# Designing a minibinder for a Pseudonocardia methyltransferase

A leucine sits in a loop near the target's C-terminus, just past a phenylalanine. That greasy pair marks one side of our binding site, and a helix lined with acidic residues marks the other. The target is methylated-DNA-[protein]-cysteine S-methyltransferase, a DNA repair enzyme, from Pseudonocardia.

Target sequence: MTTTAGIRPTLVHDTTLGPVTLSASPQGLTRLRFGHPSDPARTSAPVAGSPEQRLLDRAVEELDEYLLGLRTDLEVPVDLSGVGPPHRAVLDALRQVGYGRTAAYAELARTAGLVTDGPRRAGAACARNPVLVVIPCHRIVASDGALTGYAGGLPIKRALLALERGQFSLDTAVPAG

Starting binder, 67 residues in three helices and their loops: QSLSLAERGIKLLVRVISEFDPERGAALEEAFDRAIKKGEPFRYPPGFTITDEELEAFRREYKKELR

In silico complex, binder last:
Amino acid sequence: MTTTAGIRPTLVHDTTLGPVTLSASPQGLTRLRFGHPSDPARTSAPVAGSPEQRLLDRAVEELDEYLLGLRTDLEVPVDLSGVGPPHRAVLDALRQVGYGRTAAYAELARTAGLVTDGPRRAGAACARNPVLVVIPCHRIVASDGALTGYAGGLPIKRALLALERGQFSLDTAVPAG
Amino acid sequence: QSLSLAERGIKLLVRVISEFDPERGAALEEAFDRAIKKGEPFRYPPGFTITDEELEAFRREYKKELR
């Protein structure tokens, strides 16, 4: 019943890093973004008892545990059926960069099979990552280690990387932007 | 009084772990108190792990108290 133009089952969840908006299909998460929905008219609460509600409930549980350092892997399924093959290949390659590790954009491009202008194209694909955190584009850095961008903002990228190094802030402040 | 979500989460975790293993719970509480006193990022004690049973207990309490 869901379409790309249709109403998306969606949950807004408060986290240690601020509000997060998650959307799902029956097959898995389709969106995870920091902040409130950009187009709230195209969202609705999930139907009680639906597969989407179960996926969203599972996702928020796993996210809360991850943000408290109690989980290193987010196991909730992701539904990338709406993502085209070149972009899909980068997202698939991102999932191979493990917790607590980082990779350069050039390395991501090679893993994804991007030959021409690979690092730039890998960066563009990261900027369009539909499911932040679960698809770990926060782990991609410049070859010198610089944090050059993040769809959720550089303060959140810094917080996620610090968390994966074993430390996180105990206050409610969203990292300065 | 106005504890952050992260502070409340770690305090709950201290309580849950202490019911299973008071020694690990005390170490976790000491790490929490130190981070609060110094205003520094929290770090789990070296070698800290959570068992499946402890995590499941934490999930139940977290859902009840923090959601």
């Amino acid at each position: 019943m869901t379409t790309t133009a249709g109403i998306r089952p969606t949950l807004v969840h408060d986290t240690t890093l601020g509000p997060v908006t998650l959307s799902a299909s029956p097959q898995g998460l389709t969106r995870l973004r920091f902040g409130h929905p950009s187009d709230p008219a195209r969202t609705s609460a999930p139907v009680a008892g639906s597969p989407e509600q179960r996926l969203l409930d599972r996702a928020v549980e796993e996210l809360d545990e991850y943000l408290l350092g109690l989980r290193t892997d987010l196991e909730v399924p992701v539904d990338l059926s709406g993502v085209g093959p070149p972009h899909r290949a980068v997202l698939d390659a991102l999932r191979q960069v493990g917790y607590g590790r980082t990779a350069a954009y050039a390395e991501l491009a090679r893993t994804a099979g991007l030959v021409t202008d690979g690092p730039r194209r890998a960066g563009a694909a990261c900027a369009r990552n539909p499911v932040l955190v679960v698809i770990p584009c926060h782990r991609i850095v410049a070859s010198d280690g610089a944090l050059t961008g993040y769809a959720g903002g550089l303060p959140i990228k810094r917080a996620l990387l610090a968390l994966e190094r074993g430390q996180f802030s105990l206050d409610t402040a969203v990292p300065a932007g | 009084q106005s504890l952050s979500l992260a502070e409340r989460g770690i305090k709950l975790l201290v309580r849950v772990i202490s019911e299973f293993d008071p020694e690990r719970g005390a170490a976790l509480e000491e790490a929490f108190d130190r981070a609060i006193k110094k205003g520094e990022p929290f770090r789990y004690p070296p070698g800290f792990t959570i068992t499946d049973e402890e995590l499941e207990a934490f999930r139940r309490e977290y859902k009840k108290e923090l959601r």

All structures and binding effects here are computed, with nothing measured in the lab. Each design is made from the best design so far and compared with it.

## The acidic helix and Leu70

Bottom line on Arg59→Phe, in the binder's third helix: much poorer predicted binding. The arginine forms salt bridges with the target's Glu61 and Glu65, despite the like charge of its Arg71 nearby. Phenylalanine packs against Glu61 and Asp64 but cannot pair with their charges, which likely explains the drop.

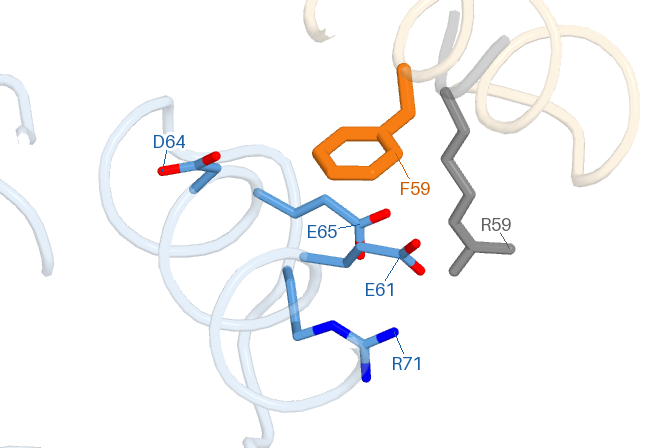
Arg59→Phe near Glu61, Asp64, Glu65 and Arg71, with the old side chain gray, the new one orange and target residues blue. Each close-up shows one of several predicted models, with close polar atoms joined by dashes; the text follows the consensus of the predictions, so the two can differ.

Taken alone, Ile50→Leu, in the loop before that helix, is predicted to bind about as tightly as the starting design. Isoleucine grazes the target's Leu70, while leucine settles against it. The binder's Leu55 loses touch with Glu65, though, so the changes may cancel. Ile50 stays.

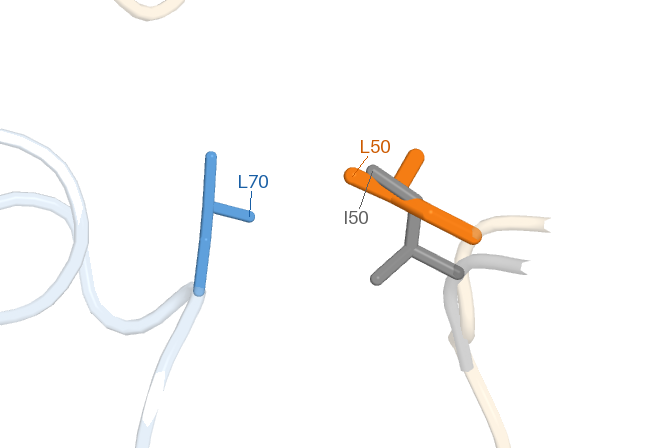
Ile50→Leu beside the target's Leu70.

Against the target, Leu55→Lys makes for a far worse binder in the model. This third-helix leucine rests on the target's Glu65 and Leu70, and lysine hardly reaches either. A positive charge might seem to suit the glutamate, but no salt bridge appears, and the hydrophobic packing fades.

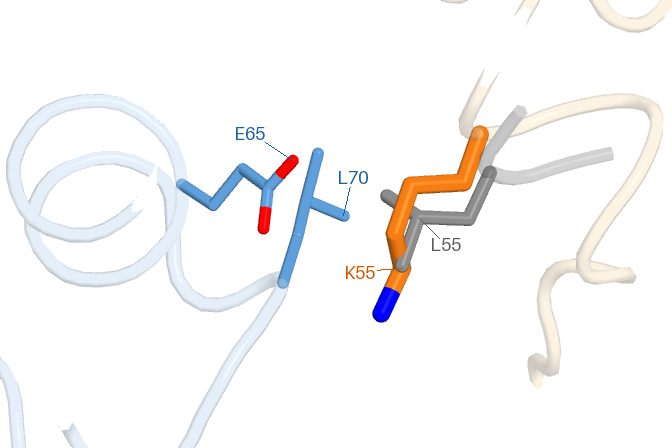
Leu55→Lys with the target's Glu65 and Leu70.

The verdict on Leu55→Met plus Arg59→Leu is much weaker predicted binding. Methionine still meets the target's Glu65 and Leu70, and the new leucine still meets Glu61 and Glu65, but the salt bridges vanish. That fits a need for positive charge at 59, although methionine may share the blame.

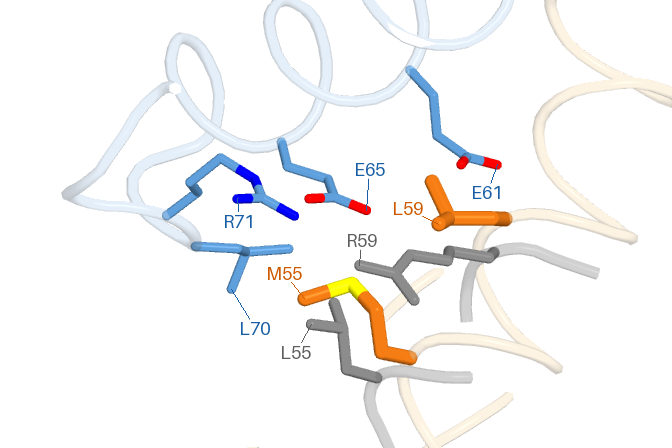
Leu55→Met and Arg59→Leu among the target's Glu61, Glu65, Leu70 and Arg71.

## Around Phe168 and Leu170

Together, Phe42→Val in the binder's long loop and Tyr62→His in its third helix are expected to bind far less tightly. Valine keeps the backbone hydrogen bond to the target's Phe168 and the packing on Phe168 and Leu170. Histidine lies against the target's Asp64, as tyrosine does, and adds a hydrogen bond. However, the binder's Ser4 loses its bond to the Leu170 backbone.

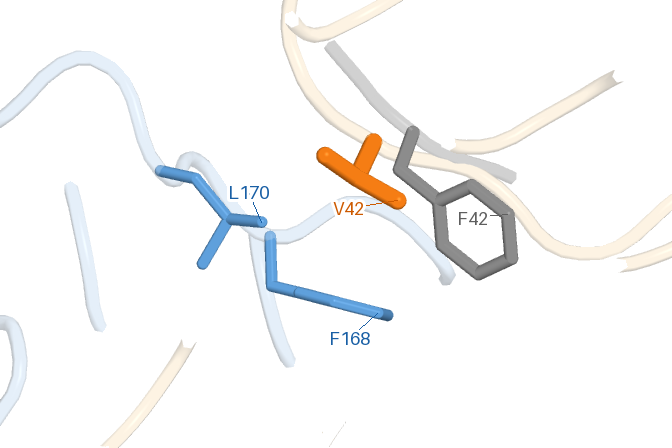
Phe42→Val with the target's Phe168 and Leu170.

Phe42→Val by itself also makes for a far worse predicted binder, so it is enough to cause a large drop without the histidine. Valine again keeps the same partners, but the binder's Phe32 slips off the target's Leu170. The large ring probably fills out a hydrophobic cluster that valine leaves loose.

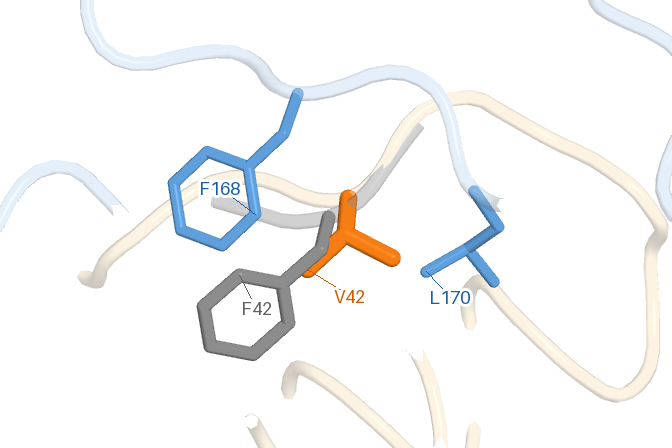
Phe42→Val as a single mutation, beside the target's Phe168 and Leu170.

For Ala6→Asp, in the first helix, the bottom line is much poorer predicted binding. Alanine tucks against the target's Thr16 and Leu170. With aspartate, the binder finds no reliable placement, plausibly because this snug spot cannot accommodate a larger, charged group.

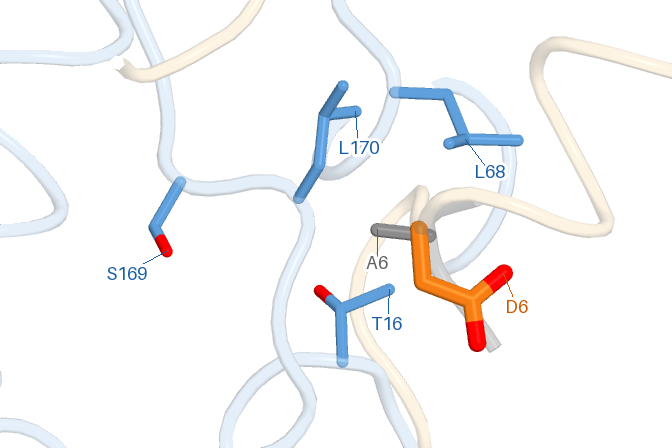
Ala6→Asp laid onto the earlier design's pose, near the target's Thr16, Leu68, Ser169 and Leu170.

## The binder's tail and long loop

As a pair, Tyr62→Phe and Arg67→Gln are predicted to bind less tightly than the best design so far. Phenylalanine keeps tyrosine's contact with the target's Asp64 and adds Leu68. At the binder's very end, glutamine gives up arginine's packing on the target's His13 and Val60. Either mutation could be responsible.

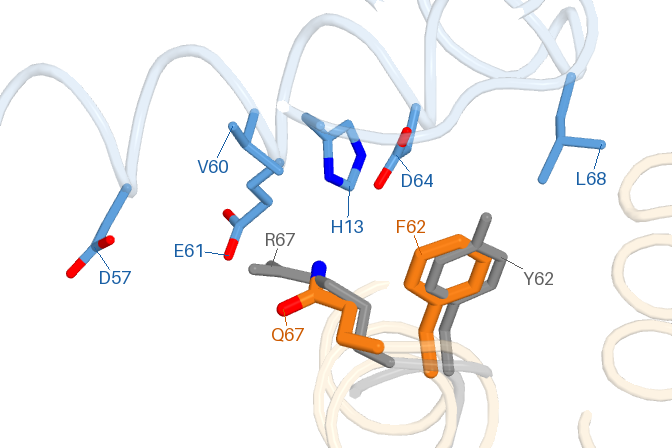
Tyr62→Phe and Arg67→Gln near the target's His13, Val60, Asp64 and Leu68.

Phe48→Asn, in the long loop, yields a far worse binder by prediction. The phenylalanine only brushes the target's Leu70, yet with asparagine the model cannot settle on a pose. So light a contact doesn't explain this; the ring may instead support the binder's own loop.

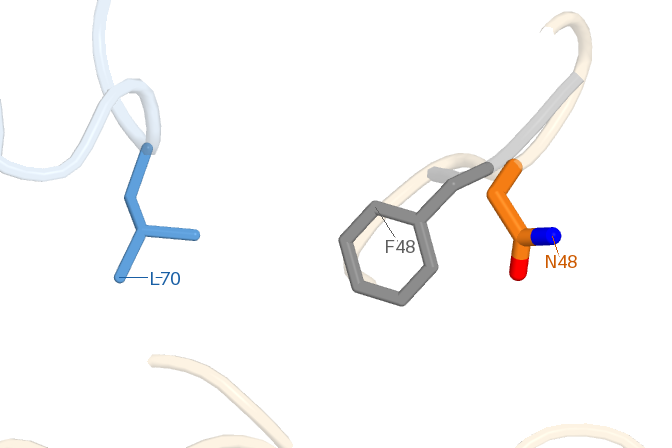
Phe48→Asn laid onto the earlier design's pose, beside the target's Leu70.

The outcome for Ile36→Trp with Phe48→Ser is much weaker predicted binding. Ile36, in the second helix, packs on the target's Leu170, whereas neither new residue holds a steady contact. The binder shifts, and its Ser4 loses the hydrogen bond to Leu170. Tryptophan's bulk, the missing ring at 48, or both could be the cause.

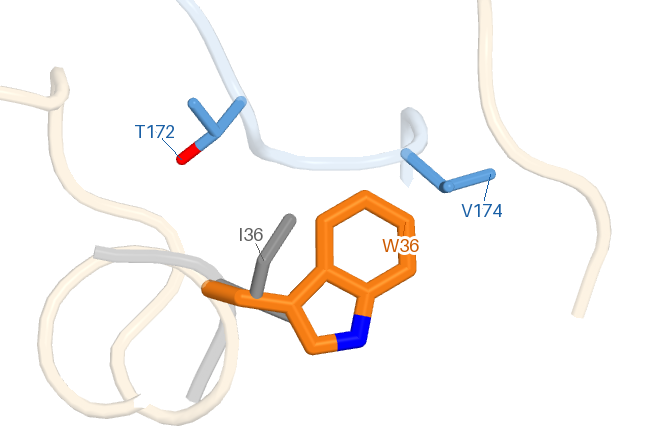
Ile36→Trp near the target's Thr172 and Val174, with the old binder laid onto the new pose.

## Along the first helix

Combined, Ser4→Asn, just before the first helix, and Leu55→Phe are expected to bind far less tightly. Asparagine preserves serine's hydrogen bond to the target's Leu170 backbone but drops its packing on Asp171 and Thr172, and the binder's Ala6 leaves Leu170. Phenylalanine keeps leucine's partners, Glu65 and Leu70. Both new side chains are bigger and may fit poorly, but their effects can't be separated.

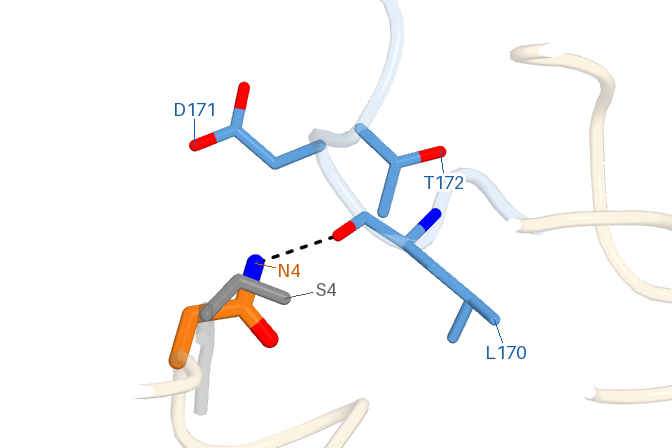
Ser4→Asn with the target's Leu170, Asp171 and Thr172.

Against the target, Gly9→Ser with Lys37→Glu makes for a better predicted binder. In the first helix, glycine scarcely touches the target's Leu68, while serine packs against it and may fill a small gap. Position 37, in the second helix, has no steady contact before or after, though reversing its charge could matter indirectly. Neither can claim the gain alone, and both carry forward in the new best design so far.

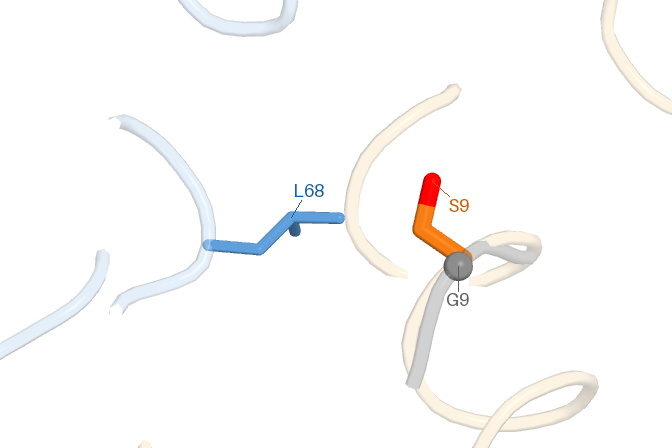
Gly9→Ser beside the target's Leu68.

Bottom line on Ser9→Glu: much poorer predicted binding. Glutamate still packs on the target's Leu68, but it brings a negative charge close to Asp64. Repulsion is a likely cause, and serine stays.

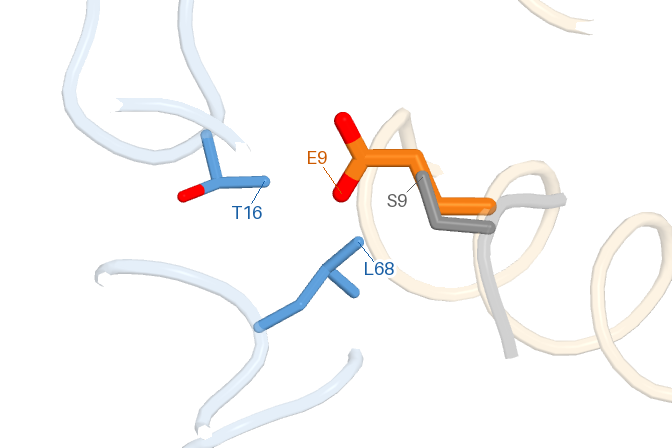
Ser9→Glu near the target's Thr16 and Leu68.

## The rim of the target's C-terminal loop

Taken alone, Ala35→Phe, in the second helix, is predicted to bind far less tightly. Alanine just skims the target's Leu170, while phenylalanine spreads over Leu170, Asp171 and Thr172. But the binder moves, breaking its Ser4 hydrogen bond and lifting its Leu5 off the target's Thr15 and Thr16. The added bulk seems to cost more than it gains.

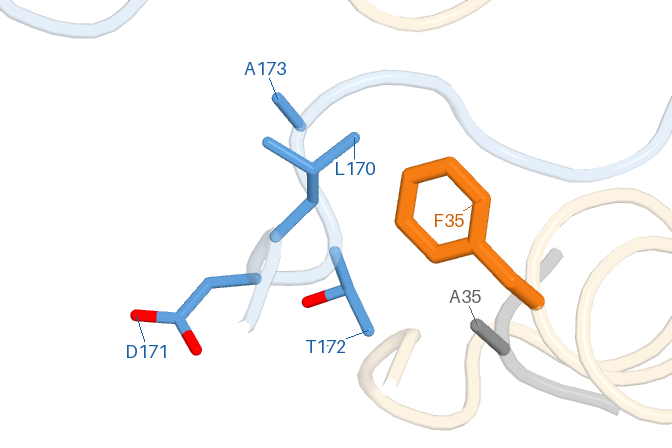
Ala35→Phe with the target's Leu170, Asp171, Thr172 and Ala173, the old binder laid onto the new pose.

Glu7→Asp, in the first helix, makes for a far worse binder in the model. Glutamate lies against the target's Leu170; the shorter aspartate barely reaches it, and the binder's Ala6 loses that contact too. Since the charge is the same, side-chain length probably matters, as may aspartate's poorer fit in helices.

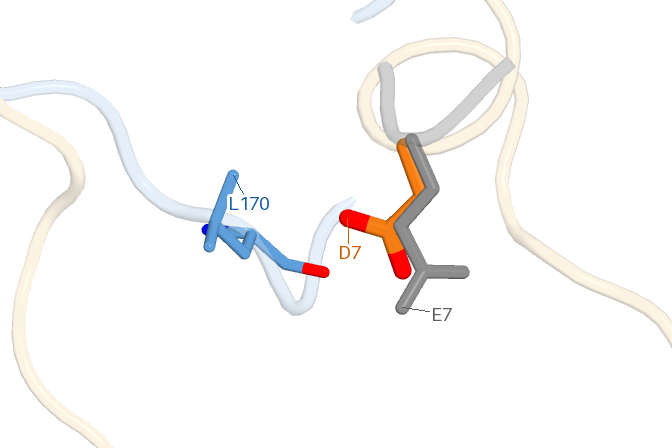
Glu7→Asp beside the target's Leu170.

The verdict on Pro41→Leu, in the long loop, is improved predicted binding. Proline touches only the target's Gln167, while leucine extends across Gln167, Phe168 and Ser169. The binder's Ile10 also regains contact with Phe168, and its Tyr62 hydrogen-bonds to Asp64. Broader nonpolar coverage plausibly helps, and this becomes the best design so far.

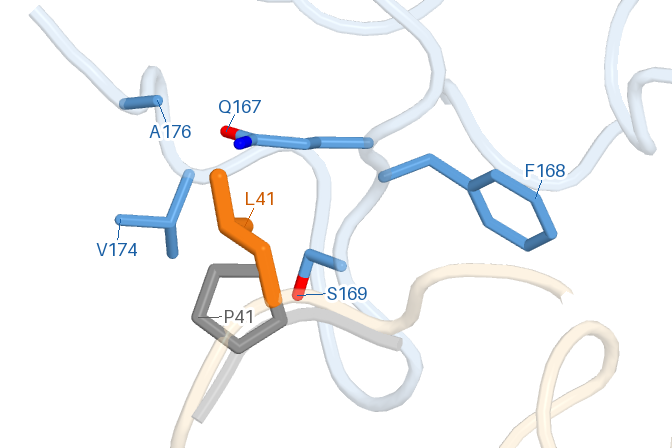
Pro41→Leu near the target's Gln167, Phe168, Ser169, Val174 and Ala176.

On its own, Ala35→Glu is expected to bind less tightly than that design. Alanine's faint contact with the target's Leu170 disappears, and glutamate finds no lasting partner. The contacts say little more, but alongside the phenylalanine result, this suggests that position 35 suits a small residue. Alanine stays.

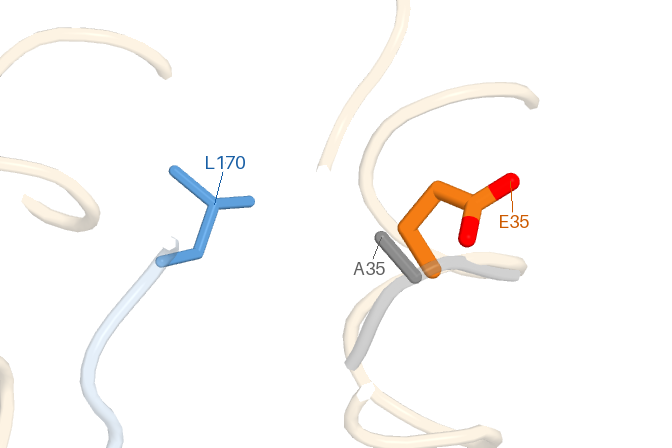
Ala35→Glu beside the target's Leu170.

## What this target wants

The best design overall carries Gly9→Ser, Lys37→Glu and Pro41→Leu. It has a confidently modelled interface and is predicted to bind far better than the starting design.

Final binder: QSLSLAERSIKLLVRVISEFDPERGAALEEAFDRAIEKGELFRYPPGFTITDEELEAFRREYKKELR

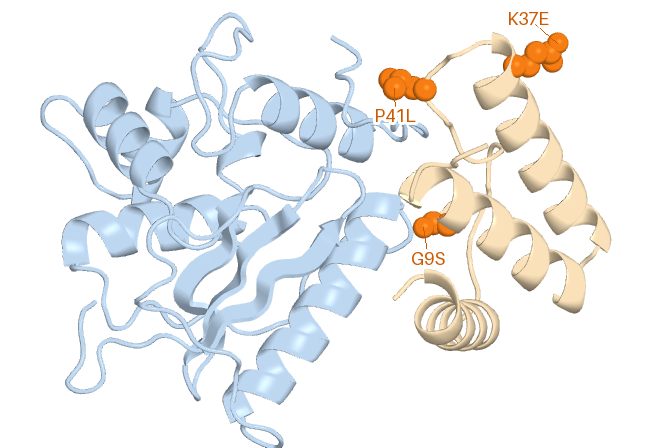
The final complex, with the target pale blue, the binder pale orange and side chains that differ from the start as orange spheres.

The predictions favor a close-fitting, largely nonpolar cradle for the target's Phe168 and Leu170. On the binder, that means a large ring at 42, leucine at 41, a small alanine at 6 and the reach of glutamate at 7, supported by Ile10, Phe32 and Ile36. Ser4 and Phe42 add hydrogen bonds to the target's backbone.

Around the target's Leu68 and Leu70, they favor a small, neutral residue at binder position 9 and keeping Tyr44, Phe48 and Phe58. Facing the acidic helix, they favor leucine at 55 and arginine at 59 to pair with the target's Glu61 and Glu65, with the binder's Tyr62 against Asp64.

The changes to avoid, by these predictions, are acids at binder positions 6 and 9, larger residues at 35, lysine at 55, a hydrophobic replacement for Arg59, and trading the rings at 42 or 48 for smaller side chains.